User: What chemical problem does bS20, a protein of the bacterial small ribosomal subunit, pose for an 80-residue minibinder?

Target: MPNSVSAKKSLRQNLRRRARNRSQRSSLRTVVKKVRLAVAAGEAEEARKLLRAATKRLDQAATKKLIHKNKAARTKSRLARLVNAGSAE

Starting binder: SPEGLSPEELDDREERAGDIRSVADLRRFGVETLRELGRRVRRLAREGRLDAARRLRRRLRRRARNLRRQIIVAELDIAD

Modelled complex:
């Protein structure tokens, strides 16, 4: 019966890991949303500040494999394009 | 998962839903900003401050052009 106890412990650890990962991804989406909201409000300087913070968070998430590096790169590019479009003149 | 989707598939669905909401927010808040600037222009004109009204109207037109570009960029990113 040792395998049954070890299997239950392993299952609980996996469920906790999944919950932490979902929470971290949700937090990352919130940081990205803040950039888009600042852009929508026409707050160009705040949007640039938030873009720098979101870029750091996206790079960190990619480094620890929370998201794929290609997804991090794509998201950064999209946010930069939005922020830059608000400054075009 | 309730839908039988993998964790990765659920994350992708949530991200796309968030992207769609972000475009809607961009449209809504952007239009509200343009409306507020328009009210300010009319107020300045009623007060006889025509130079100030003209300067603010130029800012309003610039914001409108920038908002149009931002919406196009955001919609193309979602479509792709």

Model: The site is mostly helical and mixes arginine and lysine with alanine, valine and leucine. A binder has to cover nonpolar surface while leaving the neighboring charges with either a partner or access to water. All structures and outcomes discussed here come from computation, not measurement. Each mutant is compared with the template, meaning the best design so far.

User: What does T33H/D77F do to the binder?

Model: T33 lies in the binder's first helix and D77 in its second. Their contacts are unknown, since the starting design has no reliable placement on the target. The pair is predicted to be strongly advantageous and becomes the template. H33 grazes target A41, while F77 rests against target R78, R81 and L82. An aromatic ring plausibly suits the leucine and the arginines' hydrocarbon stems, though either change could contribute.

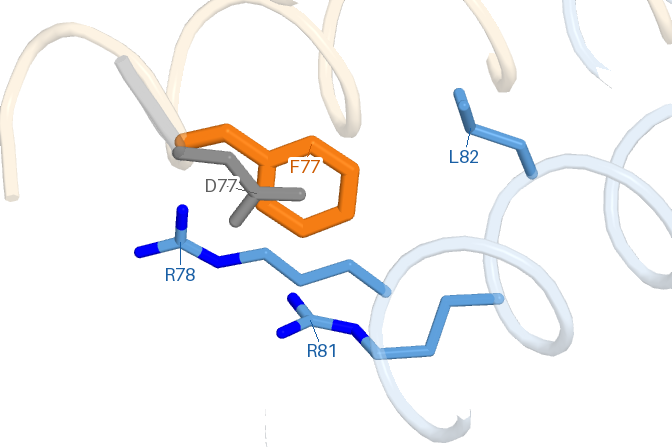
D77F beside target R78, R81 and L82, with the old side chain gray, the new one orange and target residues blue. Only one of the repeated predictions is pictured each time, with dashes for its possible hydrogen bonds; the text follows the consensus of the predictions, so the two can differ.

User: What about D25E/Q70A?

Model: Binder D25 lightly touches target L37 and A40. Q70, on the second helix, hydrogen-bonds to the backbone of target L82 and lies against A85 and G86. This mutant is predicted to be tolerated, with no real gain, so the template stays. E25 forms a salt bridge with target K33, while A70 keeps only faint contacts. The gain and loss may offset each other.

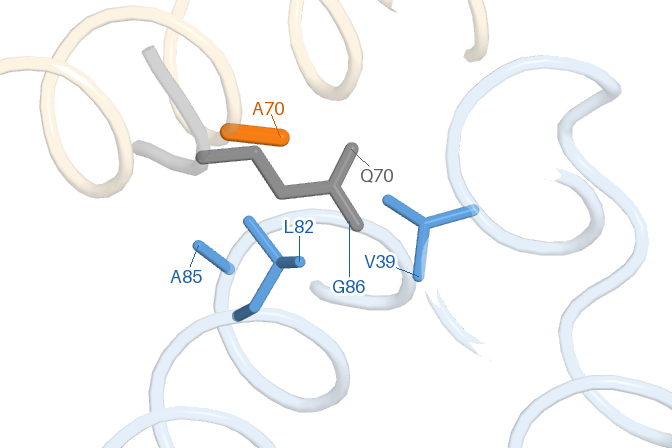
Q70A with target V39, L82, A85 and G86.

User: How does G18S/G30V fare?

Model: These first-helix glycines brush target R36 and A40, respectively. Replacing them is predicted to be severely damaging. The binder sits differently, and neither new residue keeps a steady target contact. Added side chains may prevent the helix's original close approach.

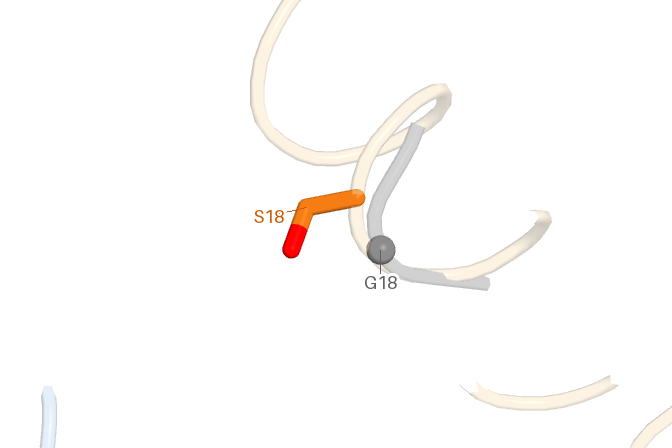
G18S, with the old binder laid onto the new pose and no target residue near enough to draw.

User: And D11M/E14H?

Model: In the first helix, D11 forms a salt bridge with target K71, and E14 both leans on and pairs with target R29. The prediction is strongly damaging, with no dependable bound arrangement. Removing two acids probably makes the binder a poorer match for this basic target.

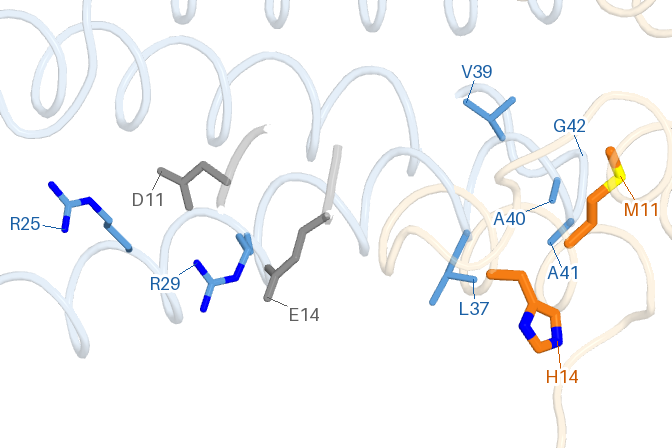
D11M/E14H laid onto the earlier pose, with target R25, R29, L37, V39, A40, A41 and G42.

User: What happens with D12F/E14P/D19N?

Model: Binder D12 has no lasting contact, while E14 and D19 pair with target R29 and R78. Together the changes are predicted to be very damaging, and the binder's position becomes uncertain. Three negative charges disappear, and proline may distort the first helix, so several causes are possible.

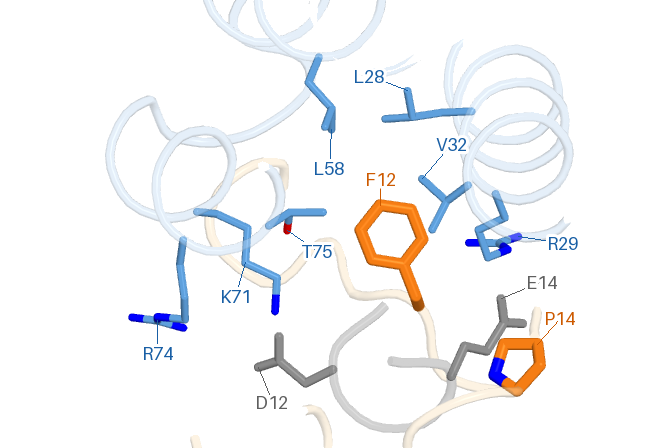
E14P and D12F with target L28, R29, V32, L58, K71, R74 and T75.

User: What of R63N/V73I, in the second helix?

Model: R63 skims target V39, A40 and G42, and V73 sits against target R81 and L82. This combination is predicted to be highly damaging. N63 grazes only G42, I73 packs only against L82, and binder Q70 loses its packing with target G86. Binder H33 gains a backbone hydrogen bond to target A41, but a poorer fit along the second helix may outweigh it.

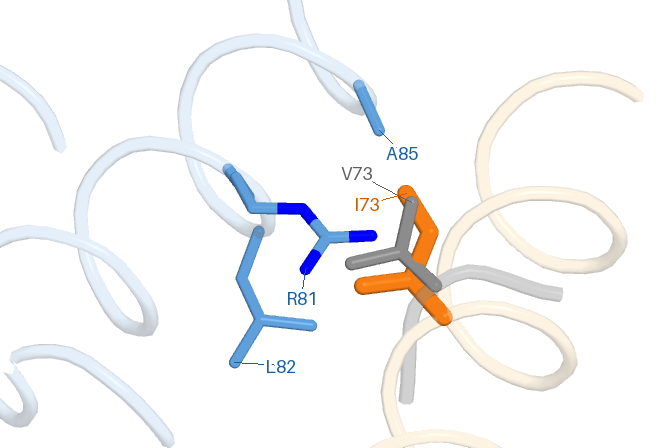
V73I beside target R81, L82 and A85.

User: What follows from G18R/F77D?

Model: Binder G18 just reaches target R36, and F77 covers target R78, R81 and L82. A strongly damaging effect is predicted. The binder shifts, rearranging its first-helix salt bridges, and its new R18 lies against the like-charged target R29. D77 pairs with target R36 and R78 but leaves R81 and L82. Repulsion and lost aromatic packing could each cost more than the new bridges return.

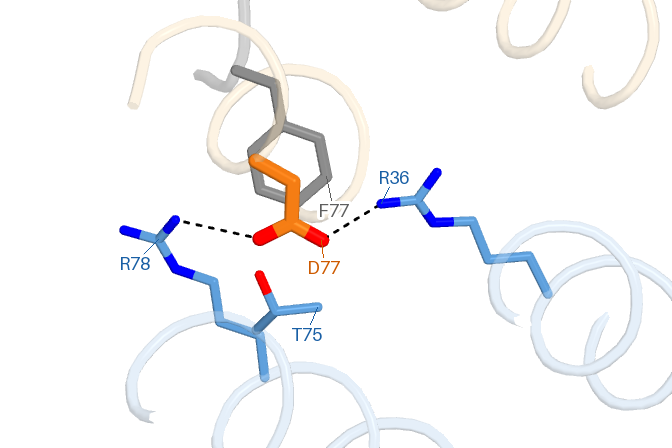
F77D, with the old binder laid onto the new pose, near target R36, T75 and R78.

User: How about E8R/D25F?

Model: Binder E8 makes no steady contact, and D25 grazes target L37 and A40. The mutant is predicted to be severely damaging. R8 still finds no partner, but F25 packs against target K33, R36 and L37. Other contacts come and go, with binder Q70 losing its hydrogen bond. The contacts do not clearly explain the result, although added net positive charge may matter.

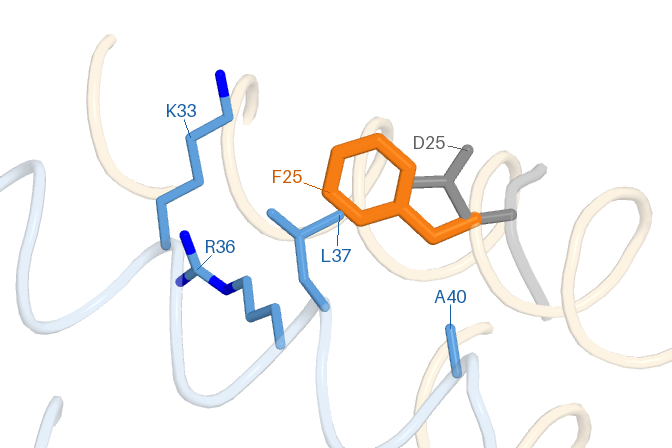
D25F with target K33, R36, L37 and A40.

User: What does R63K/V73A give?

Model: Binder R63 lightly meets target V39, A40 and G42, while V73 rests on R81 and L82. These changes are predicted to be very damaging, leaving no reliable placement. Lysine keeps the charge and alanine offers less packing surface, but their effects cannot be separated.

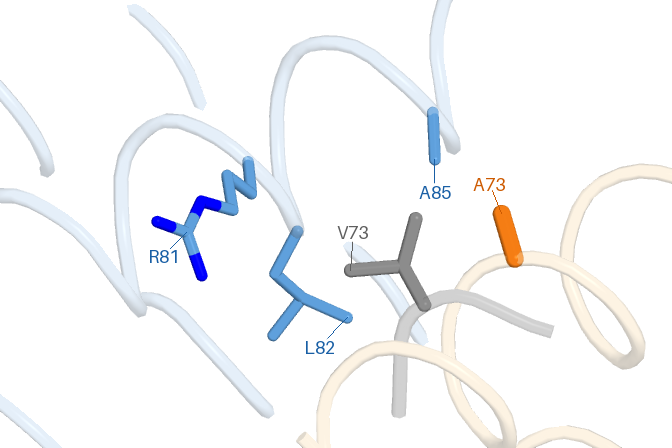
V73A beside target R81, L82 and A85.

User: And E14Y/G18Y?

Model: Binder E14 pairs with target R29, and G18 brushes target R36. The two tyrosines are predicted to be highly damaging, and no clear binding arrangement emerges. Losing an acid and crowding the space beside glycine are both plausible causes.

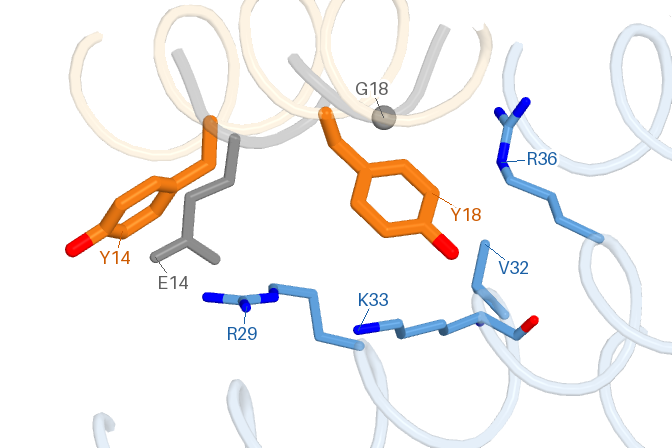
G18Y and E14Y with target R29, V32, K33 and R36.

User: What is the effect of E8T/H33L?

Model: Binder E8 has no regular partner, and H33 only grazes target A41. The predicted effect is strongly damaging, with the binder no longer reliably placed. Such sparse original contacts do not explain so large a loss.

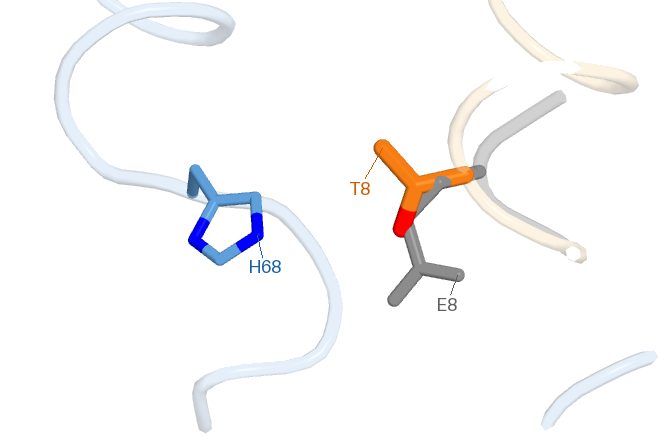
E8T laid onto the earlier pose, near target H68.

User: How does E15A/Q70V compare?

Model: E15, on the first helix, bridges to target R74 and R78. Binder Q70 hydrogen-bonds to target L82's backbone and meets A85 and G86. The pair is predicted to be tolerated, about level with the template, and is not carried forward. A15 packs against target R74, and V70 against V39 and A85. Binder F29 and H33 also settle onto target L37 and A41, so new packing may compensate for lost polar contacts.

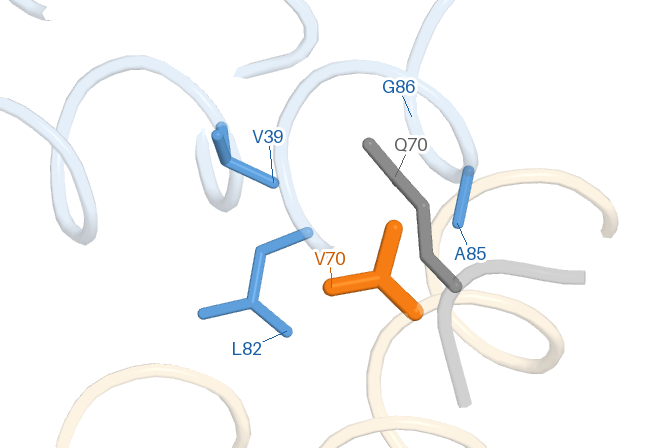
Q70V with target V39, L82, A85 and G86.

User: What about D11M/Q70L?

Model: Binder D11 pairs with target K71, and Q70 contacts target L82, A85 and G86. This mutant is predicted to be severely damaging and has no trustworthy pose. D11M appears in both this and an earlier damaging pair, which suggests a cost from losing that acid, but leucine might also fit poorly.

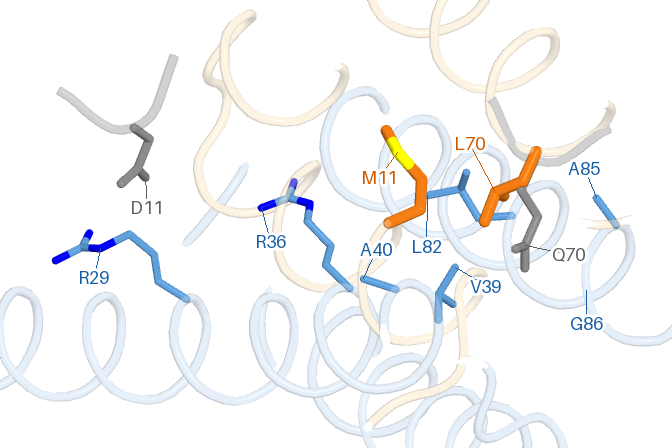
Q70L and D11M laid onto the earlier pose, with target R29, R36, V39, A40, L82, A85 and G86.

User: What happens with R63H/Q70A?

Model: Binder R63 skims target V39, A40 and G42, while Q70 holds its hydrogen bond to target L82. The combination is predicted to be advantageous, and both changes join the template. H63 hydrogen-bonds to the backbone of target A40 and packs against A41 and G42. A70 makes only light contacts, and binder F29 gains packing on target L37. A compact ring may suit this target helix end, with alanine perhaps allowing it to settle, though neither change is tested alone.

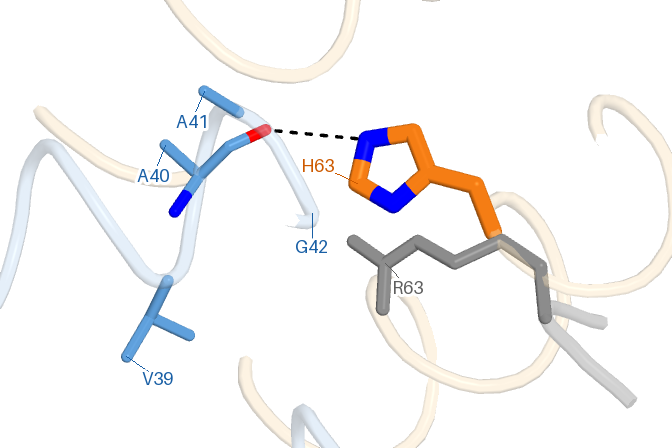
R63H with target V39, A40, A41 and G42.

User: And S22V/D25E/V73Q?

Model: In this template, binder S22 rests on target R36, D25 forms a salt bridge with it, and V73 meets target R81, L82 and A85. An advantageous result is predicted, making this mutant the template. V22 keeps the R36 contact, and Q73 lies along R81 and L82. E25 pairs with both K33 and R36 of the target and packs against K33 and L37, while binder E14 loses its salt bridges. Glutamate's reach may help, but D25E gives no gain in its earlier pairing, so the credit belongs to the set.

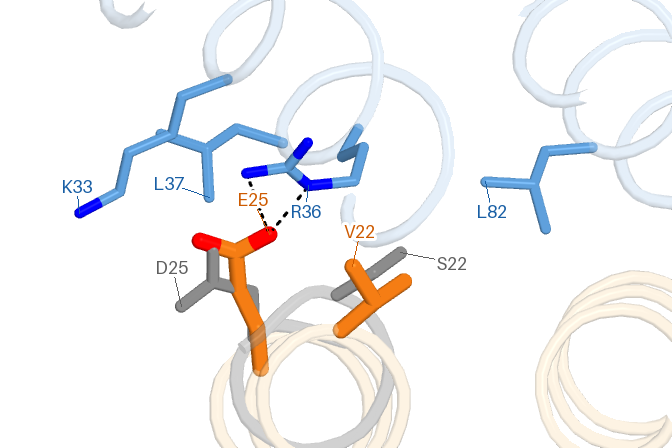
D25E and S22V with target K33, R36, L37 and L82.

User: What does E25L/Q73V/F77E do?

Model: Binder E25 bridges target K33 and R36. Q73 and F77 share target R81 and L82, with F77 also on R78. The changes are predicted to be very damaging, leaving the placement unresolved. Leucine cannot form those salt bridges and glutamate lacks the ring's broad face, so both helices probably lose support.

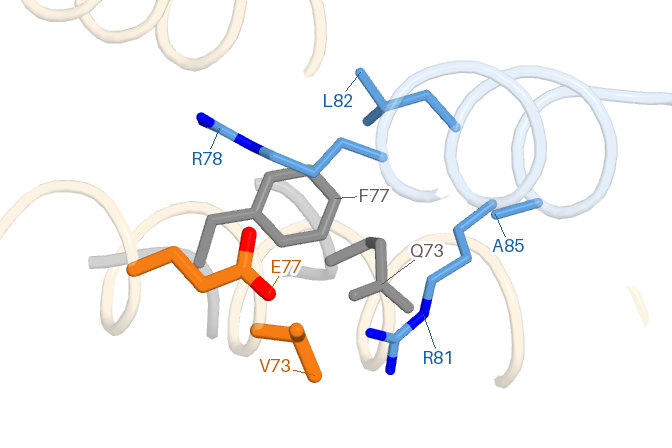
F77E and Q73V with target R78, R81, L82 and A85.

User: How does E15K/A74L fare?

Model: Binder E15 pairs with target R74, and binder A74, on the second helix, grazes target L82. The prediction is strongly damaging, without a reliable pose. Since alanine at binder position 15 is tolerated in an earlier pair, charge repulsion or crowding by leucine seems likelier than the lost salt bridge alone.

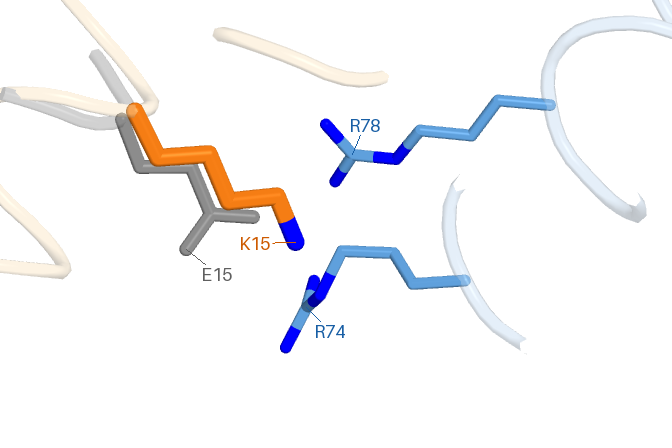
E15K laid onto the earlier pose, with target R74 and R78.

User: What of E15D/G30S/Q73M?

Model: Binder E15 bridges to target R74, G30 brushes A40, and Q73 rests on R81 and L82. This set is predicted to be highly damaging, and no dependable complex emerges. Charge is unchanged, so shorter reach at 15, added bulk at 30 or lost polarity at 73 could be responsible.

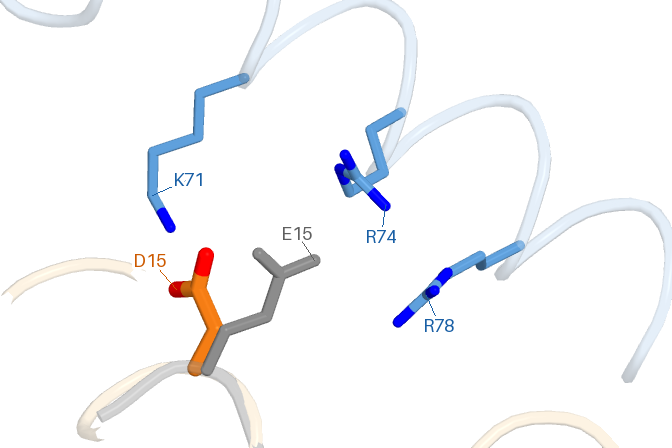
E15D laid onto the earlier pose, with target K71, R74 and R78.

User: And N66D/Q73F?

Model: N66, on the second helix, hydrogen-bonds to the backbones of target G86 and E89 and also touches S87. Binder Q73 lies against target R81 and L82. The pair is predicted to be severely damaging, with no settled placement. Aspartate cannot donate hydrogen bonds as asparagine does and may repel target E89, while phenylalanine may be too bulky.

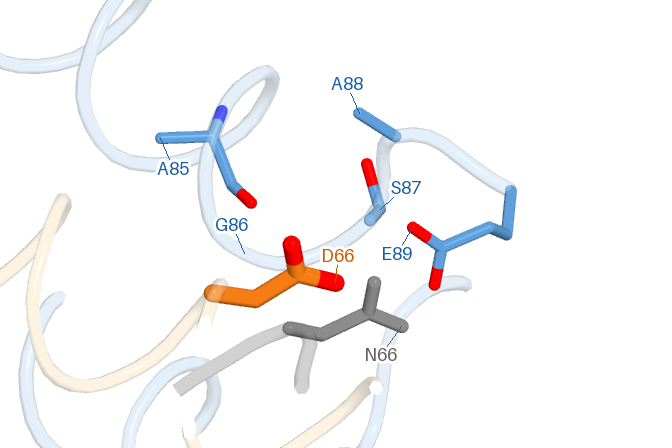
N66D with target A85, G86, S87, A88 and E89.

User: Which design is best overall?

Model: It carries S22V/D25E/T33H/R63H/Q70A/V73Q/D77F. Together these changes are predicted to be strongly advantageous over the start, and the interface is modelled with confidence.

Final binder: SPEGLSPEELDDREERAGDIRVVAELRRFGVEHLRELGRRVRRLAREGRLDAARRLRRRLRRHARNLRRAIIQAELFIAD

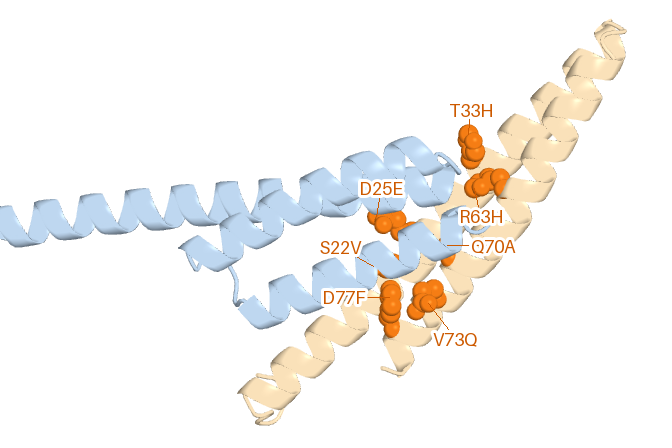
The final complex, with the target pale blue, the binder pale orange and side chains that differ from the start as orange spheres.

User: So what does this target want from a binder?

Model: The predictions favor acids facing its basic residues: binder E15 with target R74, D19 and the loop residue D80 with target R78, and E25 with target K33 and R36. Alongside them, the binder's nonpolar V22, L26 and F29 cover target R36, A40 and L37. An aromatic ring at binder position 77 and glutamine at 73 share the surface of target R81 and L82.

Exposed target backbone is best met by polar side chains, with binder H33 and H63 bonding to A41 and A40, and N66 to G86 and E89. Binder R65 and R69 pair with the acidic target E89, while position 70 can be small.

The predictions disfavor mutants that add positive charge to the first helix, strip several of its acids, enlarge G18 or G30, or replace F77 with an acid. Because the changes all come in groups, these are inferences about combinations, and each remains unproven at a single position.